The surface that this minibinder covered was built from helices, strands and loops of a transcriptional regulator from Gammaproteobacteria. The helices offered valines, a glutamate and a glutamine, the strands a tryptophan and an arginine, and the C-terminal loop ran alongside. Nothing here was measured in a laboratory: structures and binding effects alike were computed.

The target sequence: MDVQDHAALFKALSEPARLRIIHLLHRRGELCVCDLVEALELPQSAVSRHLAYLRHQRLVTARRAGTWMYYQLAPASPFAARLLDMIGGEADALPALCRDADRLASLAPRSCN

The starting binder: GYDEIIRELREAIRQIRFRQLRRDAERALRIAQRLQRGEPVSEEDREFLIDFVDFMGVPEELIALLRQ

At the outset, binder F55 lay against target V33, V37, Q44 and W68. Binder A12, I16 and M56 also met that tryptophan, while binder E8 formed a salt bridge with target R64. Each round edited the best design so far, which we will call the parent sequence.

## Round 1

E11R+L21M+M56H+G57D was predicted to be very harmful. In the parent sequence, binder L21 rested on target Q44, and the backbone of binder M56 and G57 hydrogen-bonded to target R64. The variant could not be placed reliably, perhaps because replacing a flexible glycine disturbed the turn after helix 3.

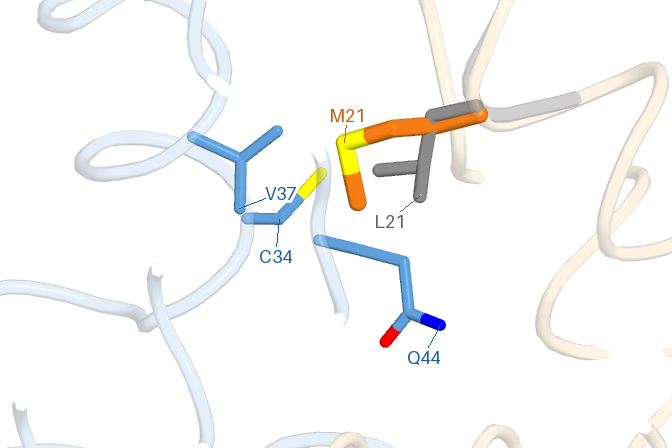
L21M laid onto the earlier pose, with the old side chain gray, the new one orange, and target C34, V37 and Q44 blue. In every panel, a dashed line is a polar contact in that particular model; the discussion ignores those that don't recur across predictions.

## Round 2

D51E+F52Y+F55I+G57A was expected to hurt badly. No dependable pose emerged. Binder F52 and F55 had both leaned on target Q44, and a branched isoleucine may have been a poor substitute for the broad ring at 55, though any of the edits could share the blame.

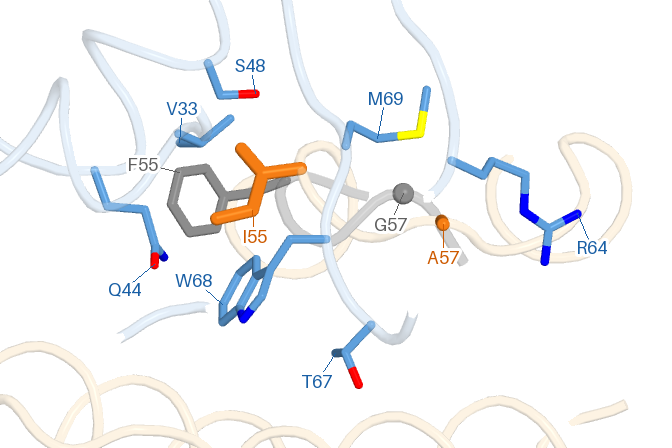
F55I+G57A with target V33, Q44, R64 and W68.

## Round 3

With Q20R+Q36K+V53L+A64E, the modelled interface improved, and this became the parent sequence. None of these positions held a steady target contact before or after, so the cause was unclear. Elsewhere, binder Q15 gained a hydrogen bond to target T67, and binder F18 reached target L107 and S111. Binder R17 lost a hydrogen bond to target A108 but escaped the like charge of target R110.

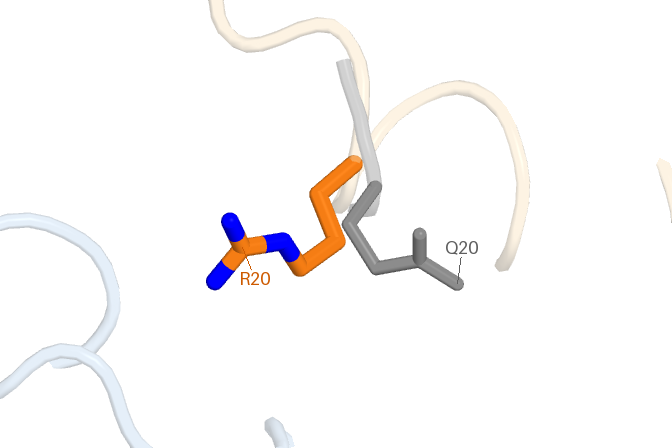
Q20R, with no target residue near enough to draw.

## Round 4

D24E was predicted to destabilize the complex. Either acid on binder helix 2 only grazed target Q44, while binder F18 lost its packing against target S111. The local contacts did not explain why a longer side chain should matter.

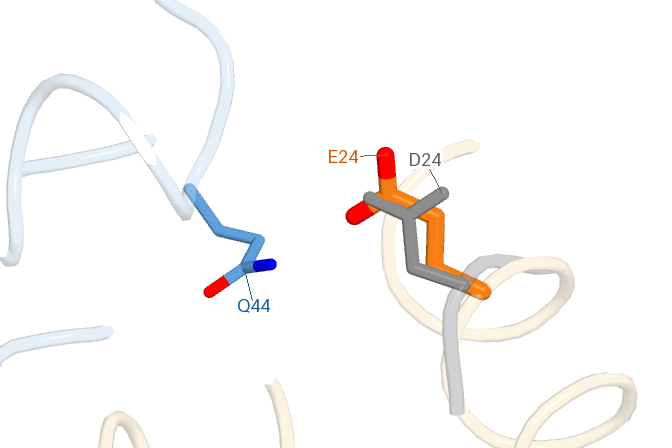
D24E beside target Q44.

## Round 5

The variant E8D+A12L+I16N+F52S was expected to be a much weaker binder. Its placement was uncertain. A shorter acid might have struggled to reach target R64, and polar residues at binder 16 and 52 plausibly gave up packing against target W68 and Q44.

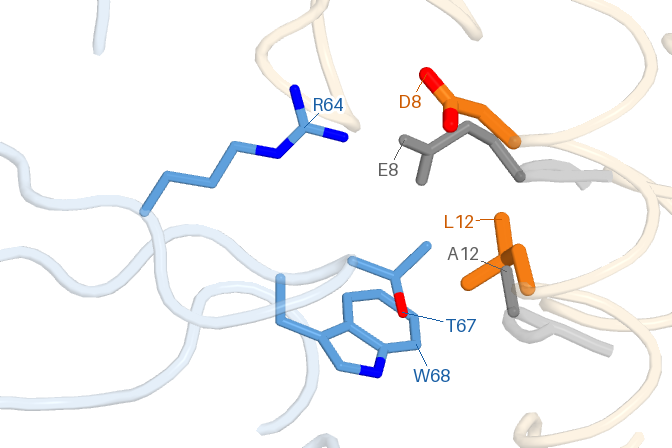
E8D+A12L with target R64, T67 and W68.

## Round 6

D24H was predicted to be harmless but no help, so the parent sequence stayed. The histidine packed against target Q44 and hydrogen-bonded to it, where aspartate had hardly reached. However, binder Q15 lost its bond to target T67, and binder F18 its contact with target S111, possibly cancelling the gain.

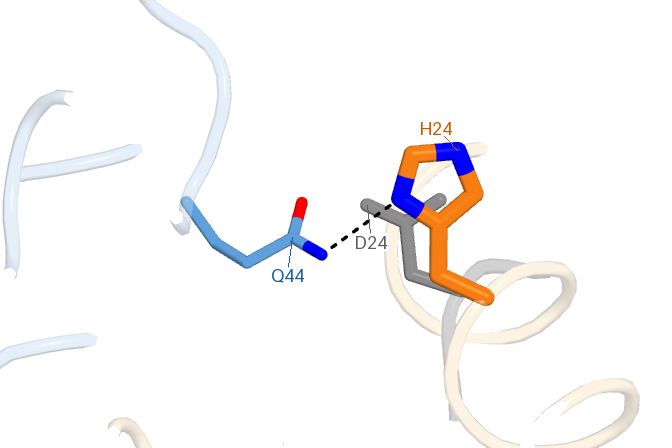
D24H beside target Q44.

## Round 7

Under F18A+D24N+F52L+F55A, the modelled interface deteriorated. With three aromatic rings gone, the binder shifted. Its A18 held no steady contact, its L52 moved to target W68, and its A55 kept target V33 and W68 but lost V37, Q44 and S48. New hydrogen bonds to target M69 and S45 apparently could not make up for the losses, which included both bonds from binder Q15.

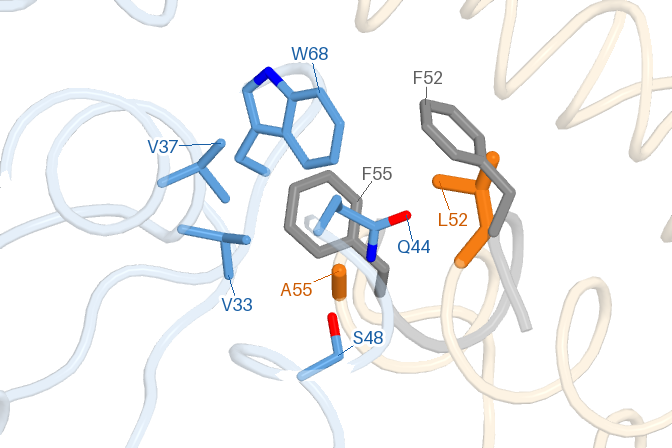
F55A+F52L with target V33, V37, Q44, S48 and W68.

## Round 8

F18S+D54I was predicted to stabilize the complex, and both edits were carried forward. In the binder's loop, F18 had packed against target E38, L107 and S111. Serine kept the glutamate contact and added a hydrogen bond, and a hydroxyl plausibly suited that charged partner better than a ring did.

Binder R20 now bonded to the backbone of target L42, while binder L21 and D51 gained packing on target V37 and S45, respectively. Binder 54 lost its faint touch on target S48, and the two edits' contributions could not be separated.

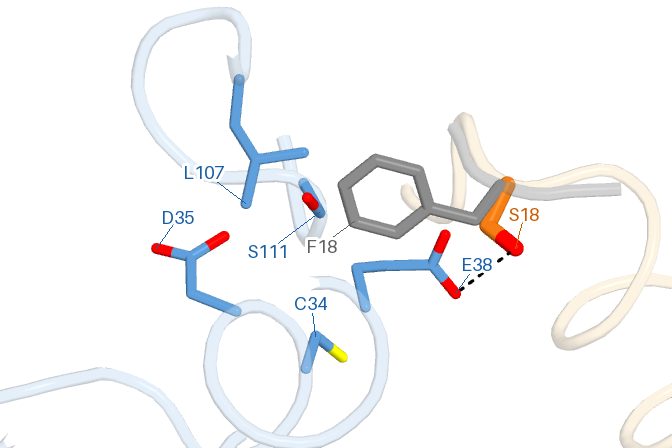
F18S with target C34, D35, E38, L107 and S111.

## Round 9

E8M+F55Y was expected to hurt severely. The complex had no trustworthy arrangement. Methionine could not preserve the salt bridge to target R64, and tyrosine's hydroxyl may have fitted poorly near the nonpolar target V33, C34 and V37.

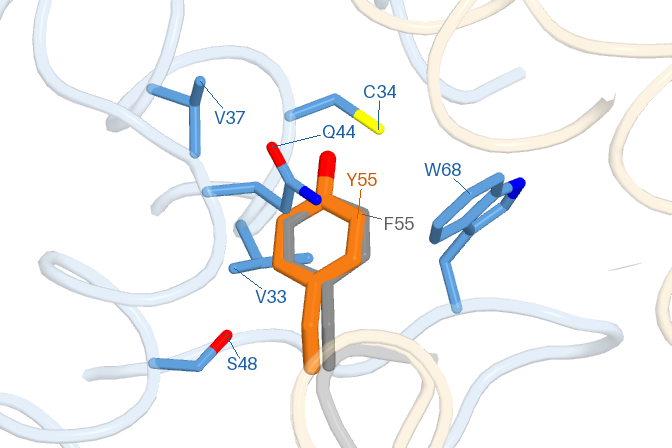
F55Y among target V33, C34, V37, Q44 and W68.

## Round 10

For Q15E+D24S+F55Y+G57D, the prediction was a strongly destabilized complex, with no reliable pose. Binder Q15 had hydrogen-bonded to target T67 and W68, and glutamate lacks its donor group. That may have mattered, although F55Y and G57D had each appeared in earlier losses.

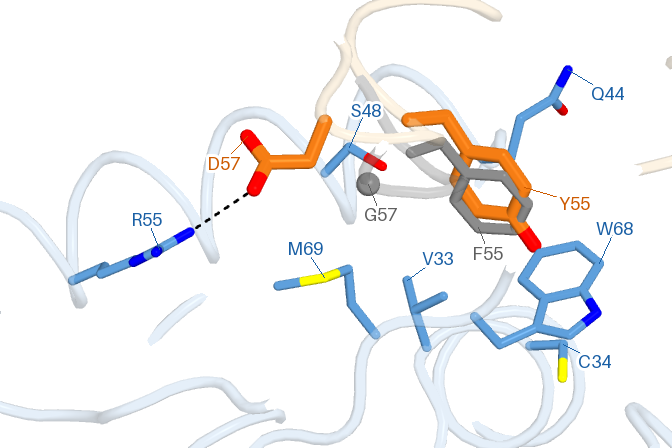
F55Y+G57D with target V33, Q44, R55, W68 and M69.

## Round 11

E8D+I16R+S18T+F52Y was predicted to do great harm. The binder's position was unresolved, leaving only inference. Arginine replaced a compact hydrophobic neighbour of target W68, while the other edits altered the partners of target R64, E38 and Q44 all at once.

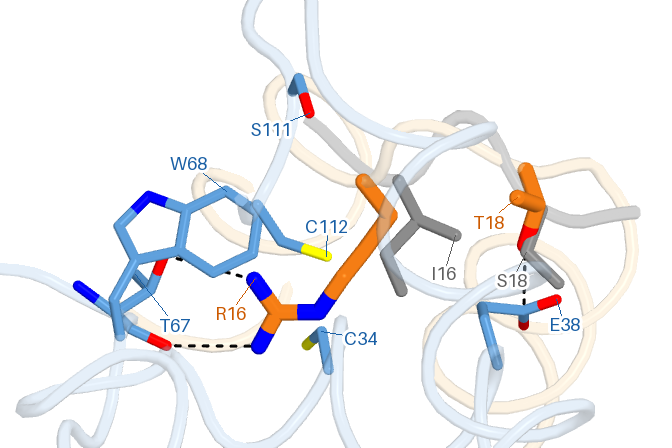
I16R+S18T with target E38, T67, W68 and S111.

## Round 12

After R17I+R20H, the modelled interface deteriorated sharply. Binder R17 had only skimmed the target's C-terminal loop, whereas isoleucine packed on target S111 and made a backbone hydrogen bond with it. But binder H20 merely brushed target V37 and E38, giving up arginine's bond to the target L42 backbone. The lost reach at 20 seemed the likelier cause.

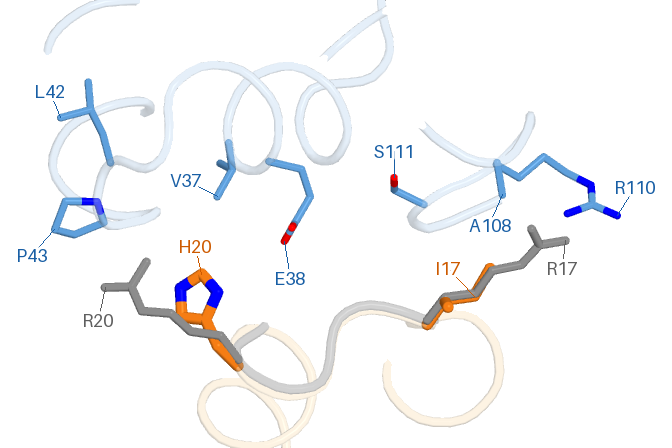
R17I+R20H with target V37, E38, L42, R110 and S111.

## Round 13

E8Q+M56V was expected to give a far weaker binder, and no convincing pose was found. Glutamine removed the charge facing target R64. Valine, short and branched, may have served poorly where binder M56 had lain on target W68 and offered its backbone to target R64.

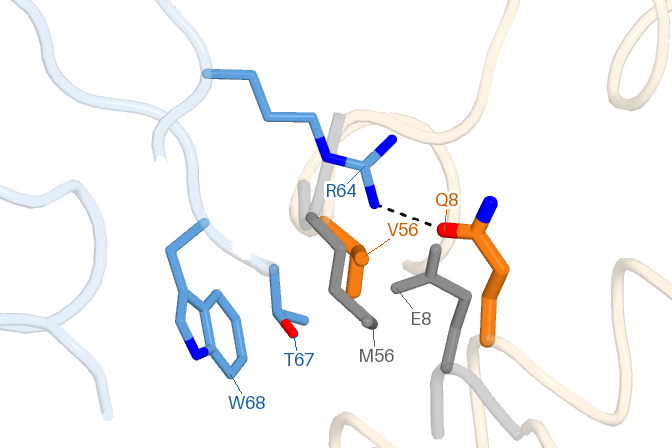
M56V+E8Q with target R64, T67 and W68.

## Round 14

R20K+L21K+F52I+F55H was predicted to destabilize the complex greatly. The new contacts could not be established. Binder L21 and F55 had both covered target C34 and V37, so charged or polar replacements were probably costly on this greasy patch.

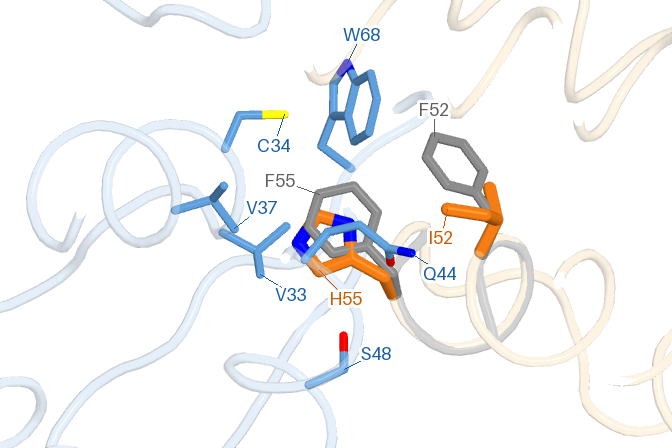
F55H+F52I laid onto the earlier pose, with target V33, C34, V37, Q44 and W68.

## Round 15

F48H was predicted to be helpful and joined the parent sequence. On binder helix 3, both rings made only glancing contact with target Q44. A more polar residue may have suited the rim of the interface, but the contacts showed no reason for the gain.

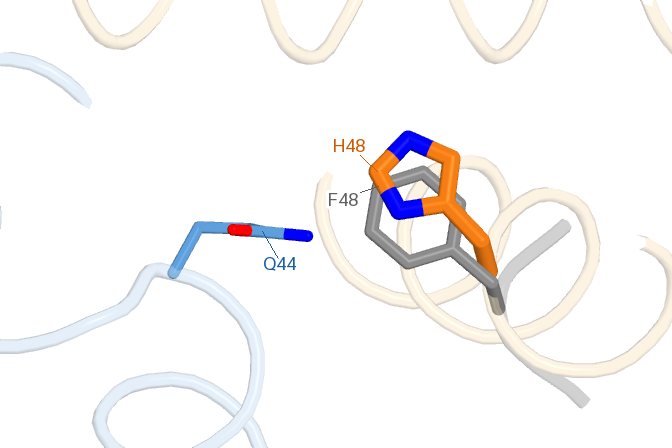
F48H beside target Q44.

## Round 16

With A12L+L21F+D24S+P59V, the modelled interface deteriorated greatly. Binder F21 extended its packing from target C34 and V37 to Q44 and W68, and binder S24 hydrogen-bonded to target Q44. Yet binder L12 lost alanine's packing on target W68, binder Q15 lost its bond to that tryptophan, and binder E8 lost its salt bridge. Perhaps the added bulk displaced helix 1.

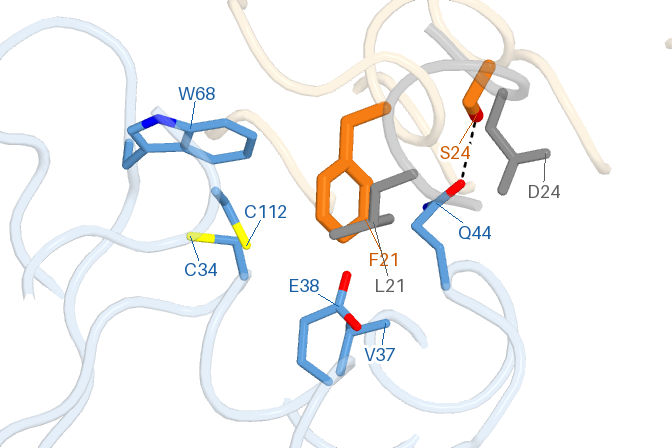
L21F+D24S with target C34, V37, Q44 and W68.

## Round 17

E8A+A12Q was expected to hurt a great deal, and the binder could not be positioned with confidence. Alanine removed the acid paired with target R64, while glutamine may have been too large for the place binder A12 had occupied against target W68.

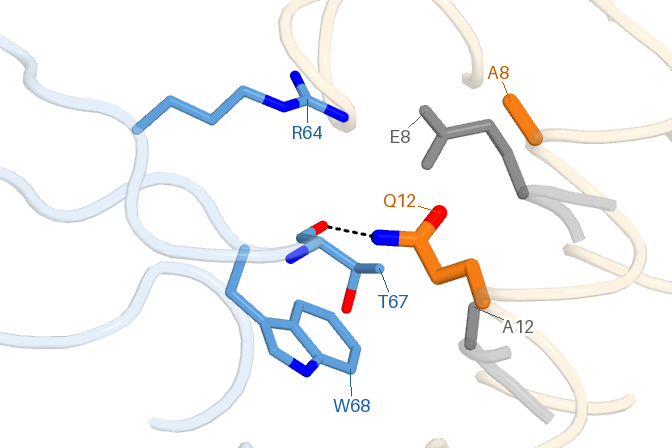
A12Q+E8A with target R64, T67 and W68.

## Round 18

Y2W+P40R+E47Q+L66V was expected to help, and all four edits were kept. Neither the old nor the new residues touched the target steadily, so the contacts left this gain unexplained.

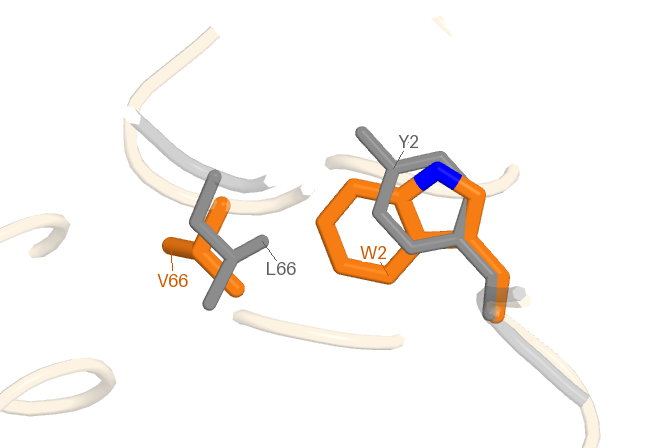
Y2W+L66V, with no target residue near enough to draw.

## What the predictions favored

Round 18 gave the best design, expected to be a much stronger binder than the start, with a confidently modelled interface. It carried Y2W+F18S+Q20R+Q36K+P40R+E47Q+F48H+V53L+D54I+A64E+L66V.

The final binder: GWDEIIRELREAIRQIRSRRLRRDAERALRIAQRLKRGERVSEEDRQHLIDFLIFMGVPEELIELVRQ

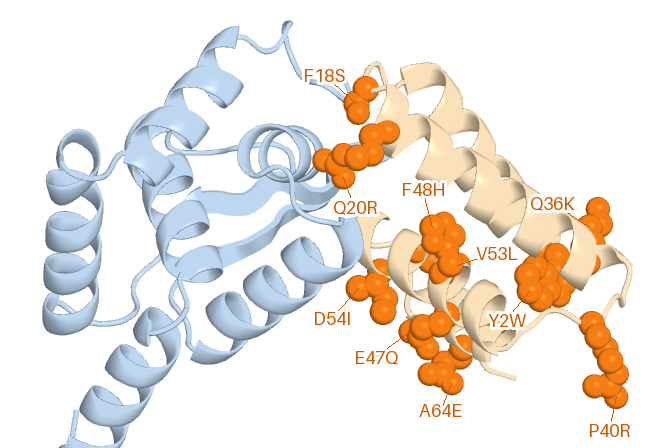
The whole final complex, with the target pale blue, the binder pale orange, and side chains changed from the start as orange spheres.

Against the target's strands, the predictions favored binder E8 paired with target R64, which also bonded to the backbone of binder M56 and G57. Around target W68 they favored a small binder A12, hydrophobic I16 and M56, and the hydrogen-bonding amide of Q15.

Against the target's helices, they favored binder F55 spanning target V33, C34, V37, Q44 and W68, supported by the nonpolar binder L21 and F52. Near target E38 they favored polar partners: binder S18 for a hydrogen bond, and the long binder R20, which finally formed a salt bridge there and bonded to the backbone of target V37 and L42.

The predictions argued against replacing binder E8, F55, M56 or G57, enlarging A12, or making I16 polar, although those edits always came with others. New contacts did not pay when established ones were lost, as rounds 6 and 16 suggested, and every predicted gain left the binder's residues around target R64 and W68 unchanged.